The target is a DNA-binding transcriptional regulator of the MarR family from Pseudomonadota, and the sequence shown may be one domain of it. MarR-family proteins typically bind DNA as dimers.

Target sequence: MVFHSSKLEKYSPSSQFFDINEFPFYWIARVNALYSQEMEKTLKPLGMDIARWRVAVLLSLYGTLSISDIAEHAIGKLPTMTKIVYRMRDAGLVEVNASETDGRVTVVSLTDEGHDKVKMVLKTTEKKVFAKAFKGFTEPQIKKSTELLRRYFINMSAE

The site has three main parts on the target: a loop region from Pro13 to Phe23, a helical stretch from Phe25 to Lys41, and a more distant stretch from Lys77 to Arg87. Ile50 and Ala51 add a small patch. The site mixes greasy residues, such as Ile20 and Tyr26, with charged ones, such as Arg30, Glu40 and Lys83. The binder is a minibinder of 87 residues, and its helices 2 and 3 supply most of the contacts.

Starting binder sequence: SEGEALVRKIESLAETARKALKKIIDEGKHLKYAEPAALILKDFEYLLKTYKPDVDAGIADDAEFENVQGYVNMQAGFLIIILVKTN

All structures here are computed models, and whether a swap strengthens, weakens or preserves binding is likewise a computed judgment, not a measurement. The starting design is the first reference. A variant that is predicted to improve on the reference replaces it.

Problem: Position 78 lies on binder helix 3. What happens when we swap phenylalanine 78 to isoleucine, trading an aromatic ring for a smaller, branched side chain?

Solution: The swap is expected to enhance affinity, and the variant becomes the reference. This is surprising, because Phe78 packs against target Ile20, Phe23, Phe25, Tyr26 and Ala29, while Ile78 keeps only Tyr26. Elsewhere, binder Gln75 gains a hydrogen bond to the backbone of target Ala29, and binder Met74 reaches target Asn32. These gains may compensate, but the contacts alone don't settle the matter.

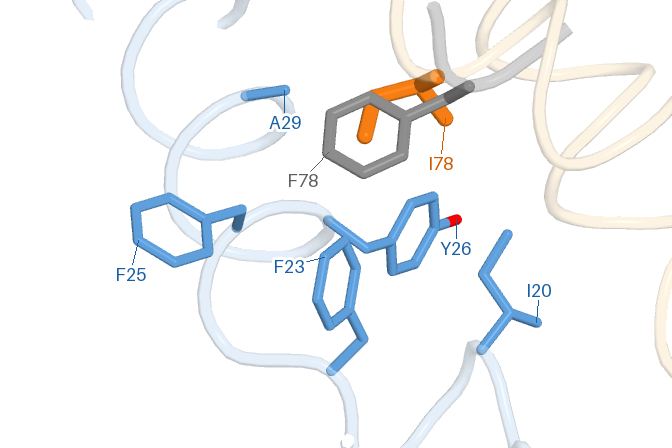
Phenylalanine 78 to isoleucine, with the old side chain in gray, the new one in orange and target residues Ile20, Phe23, Phe25, Tyr26 and Ala29 in blue. Each close-up shows one of several predicted models, with close polar atoms joined by dashes; some don't hold up in repeat predictions, and the text doesn't count them.

Problem: On binder helix 2, the swap is aspartate 43 to valine. Does this position prefer a charge or a small greasy group?

Solution: Here the charge is favored: the variant is expected to reduce affinity, and the reference stands. Asp43 forms a salt bridge with target Arg30, whereas Val43 only grazes target Ala33 and Gln37. The likely reason is the lost charge pairing, since valine cannot replace it. A new salt bridge between binder Asp61 and target Arg52 does not rescue the prediction.

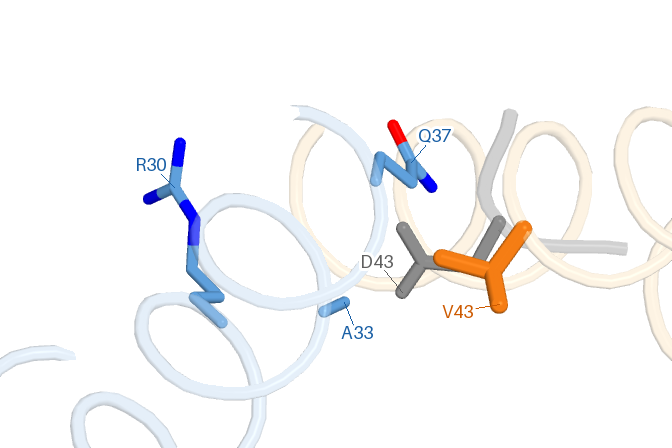
Aspartate 43 to valine, beside target residues Arg30, Ala33 and Gln37.

Problem: Near the end of the binder, on helix 3, we swap lysine 85 to tyrosine. Can an aromatic side chain with a hydroxyl do lysine's job?

Solution: Reduced affinity is expected, so the reference keeps its lysine. Yet the listed contacts are the same before and after: each side chain hydrogen-bonds to the backbone of target Pro13 and Ser15 and packs against target Pro13 and Phe18. The contacts therefore do not explain the loss.

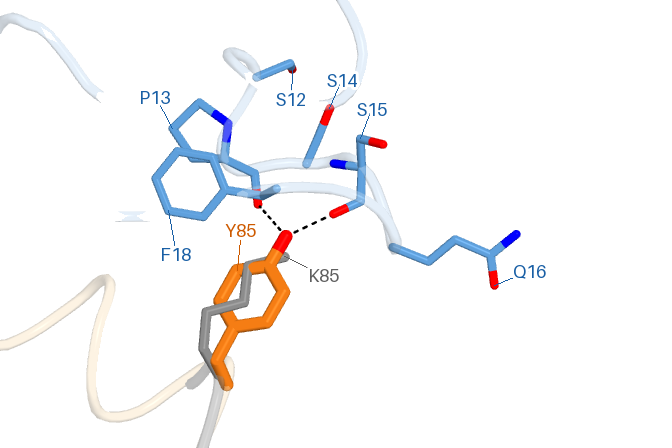
Lysine 85 to tyrosine, with target residues Ser12, Pro13, Ser14, Ser15, Gln16 and Phe18.

Problem: Position 33 is on binder helix 2. What if we swap tyrosine 33 to arginine, which is long and positively charged?

Solution: The variant is expected to reduce affinity by a large margin, and it is set aside. Tyr33 packs against target Ile20, but Arg33 finds no lasting partner on the target. A charged side chain is probably a poor match for greasy Ile20. Binder Lys32 gains a salt bridge with target Asp19, but the hydrogen bonds from binder Gln75 and Lys85 disappear.

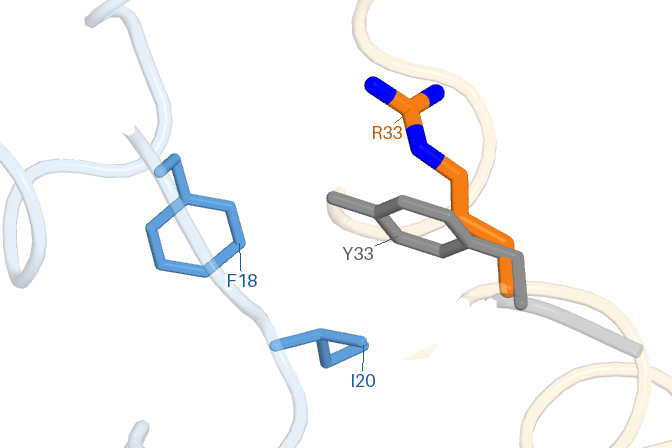
Tyrosine 33 to arginine, near target residues Phe18 and Ile20.

Problem: Now leucine 39 to serine, also on binder helix 2. How much does a greasy side chain matter here?

Solution: It seems to matter, as this swap is expected to reduce affinity and the reference is unchanged. Both Leu39 and Ser39 lie against target Arg30, so the contact survives in name. Serine is smaller and more polar, which probably leaves less surface to bury. The hydrogen bond from binder Gln75 to target Ala29 is also lost.

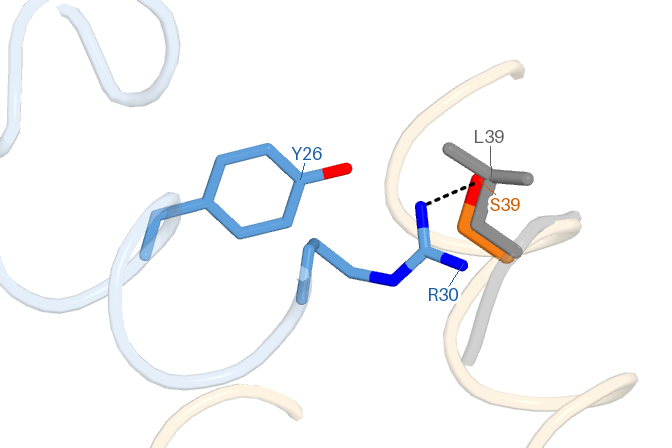
Leucine 39 to serine, with target residues Tyr26 and Arg30.

Problem: Back at position 33, the swap is tyrosine 33 to glutamine. Is a polar side chain without a full charge acceptable?

Solution: Affinity is again expected to fall, though less severely than with arginine, and tyrosine stays. The packing of Tyr33 on target Ile20 shrinks to a faint touch from Gln33. Glutamine has no aromatic ring and is more polar, a likely handicap beside isoleucine. Binder Lys32 gains a backbone hydrogen bond to target Asn21, which is not enough to offset the loss.

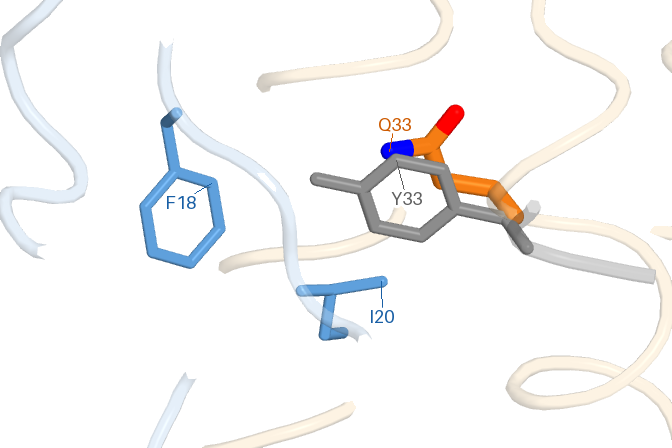
Tyrosine 33 to glutamine, near target residues Phe18 and Ile20.

Problem: On binder helix 3, we swap tyrosine 71 to arginine. Does a positive charge suit this part of the target?

Solution: It does, according to the prediction: the variant is expected to enhance affinity and becomes the new reference. Tyr71 packs against target Ala33 and Ser36. Arg71 gives up Ala33, keeps Ser36 and adds a salt bridge with target Glu40. That pairing of opposite charges is the likely benefit, even though binder Asn67 loses its hydrogen bond to target Arg54.

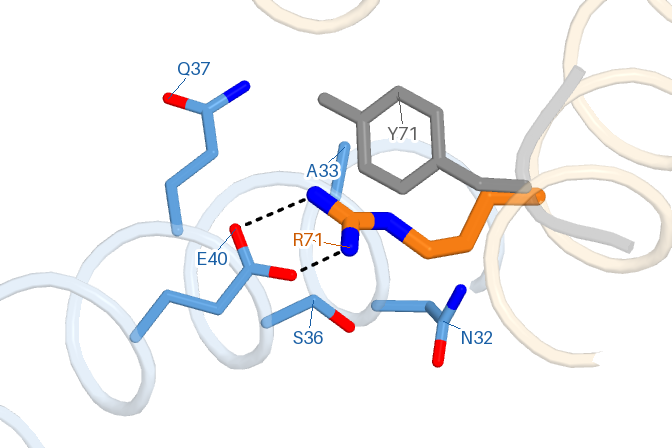
Tyrosine 71 to arginine, with target residues Asn32, Ala33, Ser36, Gln37 and Glu40.

Problem: Two swaps now come together on binder helix 2: leucine 39 to phenylalanine and aspartate 43 to valine. The second has already been tried alone. Does it behave differently in company?

Solution: Together they are expected to enhance affinity, and the double variant becomes the reference. Leu39 touches only target Arg30, while Phe39 packs against target Arg30, Ala33 and Leu34. Val43 gives up the salt bridge with Arg30 but now packs on Ala33, and binder Glu35 forms a salt bridge with Arg30 instead. A larger greasy surface probably helps, but phenylalanine 39 is never tested alone, so the credit belongs to the pair.

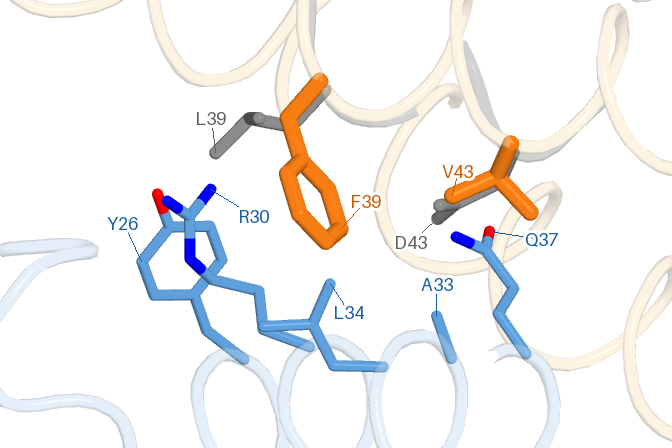
Leucine 39 to phenylalanine and aspartate 43 to valine, with target residues Tyr26, Arg30, Ala33, Leu34 and Gln37.

Problem: Consider arginine 71 to valine. Could a small greasy side chain serve as well as the charged one on binder helix 3?

Solution: Apparently not: the swap is expected to reduce affinity, and Arg71 remains. Its salt bridge with target Glu40 and its packing on target Ser36 are replaced by packing on target Ala33. Losing the charge pairing is the probable cause. Without it, binder Glu64 also sits close to Glu40, and like charges repel.

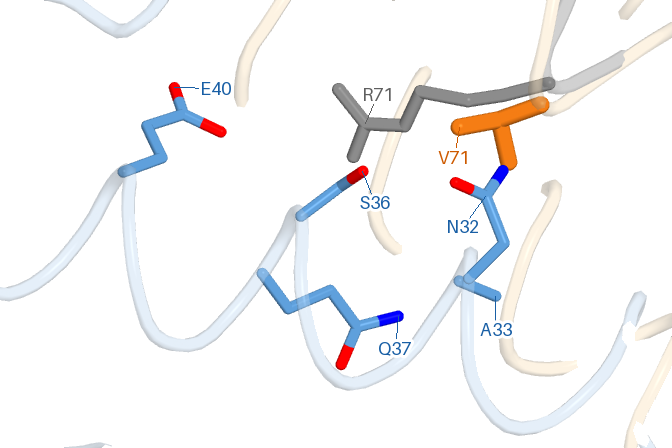
Arginine 71 to valine, with target residues Asn32, Ala33, Ser36, Gln37 and Glu40.

Problem: Position 33 returns with another aromatic residue: tyrosine 33 to tryptophan. Is a bigger ring system tolerated?

Solution: Affinity is expected to stay about the same, so the reference is not replaced. Both Tyr33 and Trp33 pack on target Ile20, and the shared aromatic character probably explains the tolerance. Around them, binder Met74 gains target Ile28 while binder Ile81 loses target Phe23.

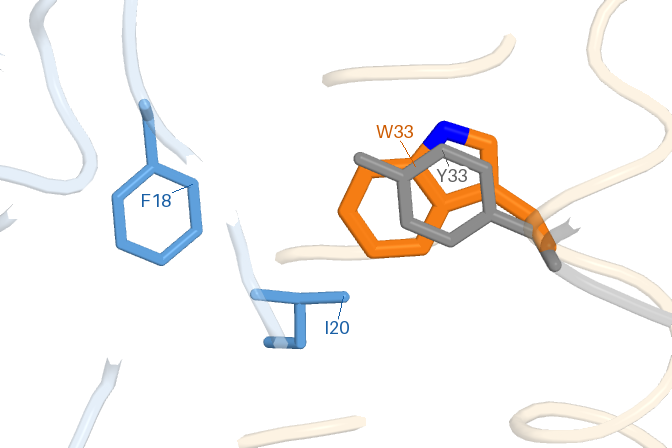
Tyrosine 33 to tryptophan, near target residues Phe18 and Ile20.

Problem: What follows from reversing a charge on binder helix 2, with glutamate 35 to lysine?

Solution: Very little change in affinity is expected, and the reference stays. Glu35 has a salt bridge with target Arg30, while Lys35 has no stable contact with the target. That suggests the salt bridge contributes little overall, though the contacts do not show what makes up for its loss.

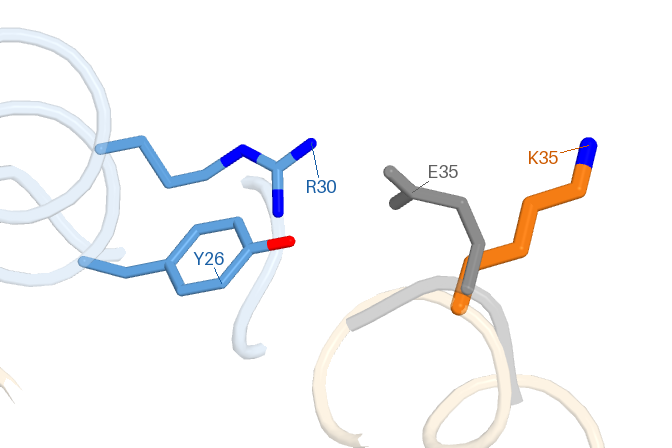
Glutamate 35 to lysine, with target residues Tyr26 and Arg30.

Problem: The same position now keeps its charge but loses length: glutamate 35 to aspartate. Is this the gentler swap?

Solution: No; it is expected to reduce affinity drastically, and the reference stands. The model does not settle on a trustworthy placement for this variant, so there are no new contacts to compare with Glu35's salt bridge to target Arg30. Aspartate is shorter, but why that should cost so much is left unexplained.

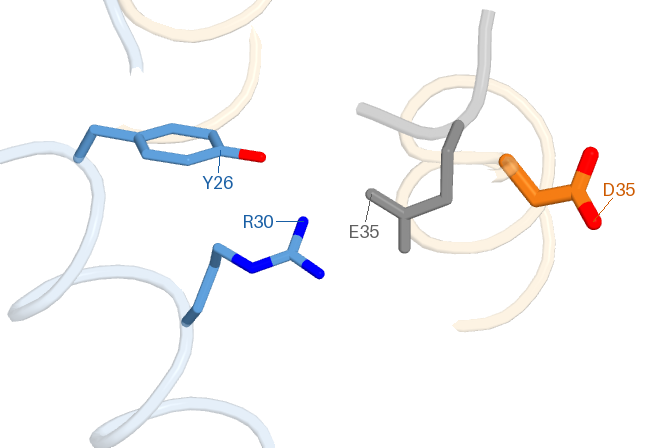
Glutamate 35 to aspartate, with the variant laid onto the earlier design's pose, beside target residues Tyr26 and Arg30.

Problem: Two swaps on binder helix 3 are made at once: alanine 63 to serine and arginine 71 to tyrosine. What does the pair do?

Solution: The pair is expected to reduce affinity, leaving the reference in place. Ser63 packs on target Ile84 just as Ala63 does. Tyr71 packs on target Ala33, Ser36 and Glu40 and hydrogen-bonds to the backbone of target Gln37, but Arg71's salt bridge with Glu40 is gone. That loss may be the cause, although this variant cannot separate the two swaps.

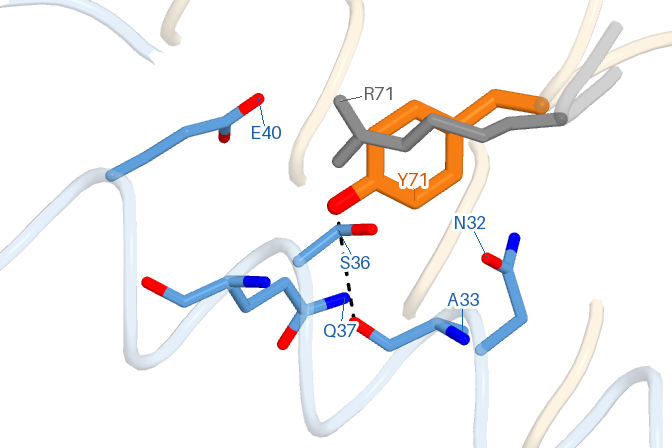
Arginine 71 to tyrosine, from the variant that also carries alanine 63 to serine, with target residues Asn32, Ala33, Ser36, Gln37 and Glu40.

Problem: If target Ile20 is greasy, would a greasy but non-aromatic partner do? The swap is tyrosine 33 to isoleucine.

Solution: A large reduction in affinity is expected, and tyrosine is kept. Ile33 makes no steady contact with the target, so the packing on Ile20 is lost, as is binder Ile81's contact with target Phe23. Being greasy is evidently not sufficient here; the size and aromatic ring of tyrosine probably matter too.

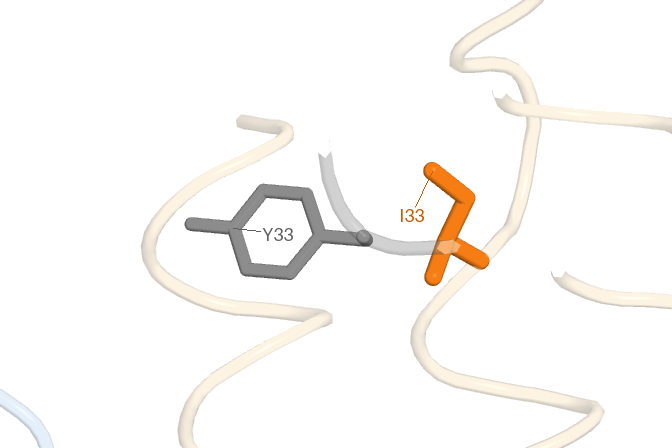
Tyrosine 33 to isoleucine, with the old binder laid onto the new pose and no target residue close enough to be drawn.

Problem: On binder helix 3, isoleucine 81 to valine trims a greasy side chain slightly. Is the difference felt?

Solution: Hardly: affinity is expected to hold about level, and the reference keeps isoleucine. Ile81 packs on target Pro13, Phe18 and Phe23, and Val81 retains the first two. Valine is similar in character and only a little smaller, which probably accounts for the tolerance.

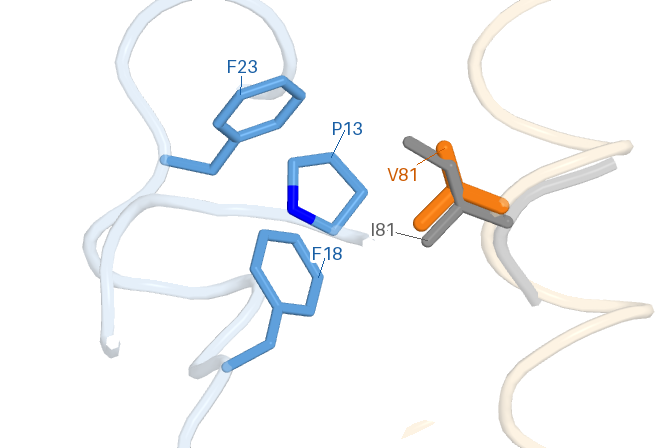
Isoleucine 81 to valine, with target residues Pro13, Phe18 and Phe23.

The overall best is therefore the double variant at positions 39 and 43, which also carries isoleucine 78 and arginine 71. Its affinity is predicted to be far better than that of the starting design, and its modelled interface is confident.

Final binder sequence: SEGEALVRKIESLAETARKALKKIIDEGKHLKYAEPAAFILKVFEYLLKTYKPDVDAGIADDAEFENVQGRVNMQAGILIIILVKTN

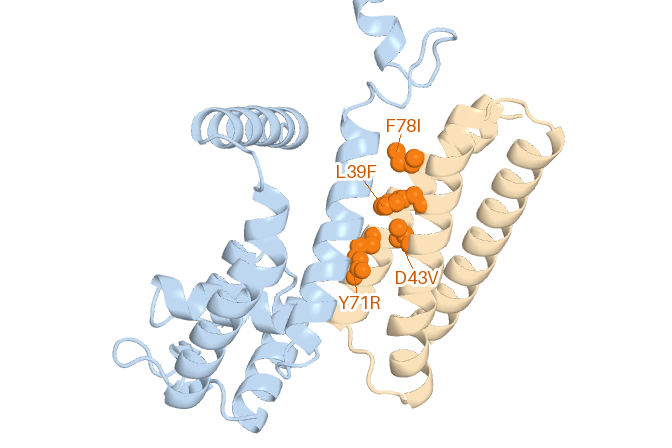
The whole final complex, with the target in pale blue, the binder in pale orange and the side chains that differ from the start as orange spheres.

What does this target want from a binder? At position 33, the predictions favor a large aromatic side chain against target Ile20: tyrosine and tryptophan are about equal, while arginine, glutamine and isoleucine all fall behind. At 71 they favor arginine, which pairs with target Glu40; valine is worse, and so is tyrosine, although its return came alongside another swap. At 39 a greasy side chain is preferred to serine, and phenylalanine does well together with valine 43. That valine is worse than aspartate when tried beside leucine 39, so the two positions are best chosen together.

At 78 isoleucine is preferred to phenylalanine, a reminder that more contacts need not mean a better prediction. Position 81 accepts isoleucine or valine, and 85 favors lysine over tyrosine for reasons the contacts don't reveal. At 35 glutamate and lysine are about equal, but aspartate is best avoided. Untested contacts, such as the salt bridges from binder Asp61 and Asp62 to target Arg87 and Lys83, are reasonable to keep, though their value remains unknown.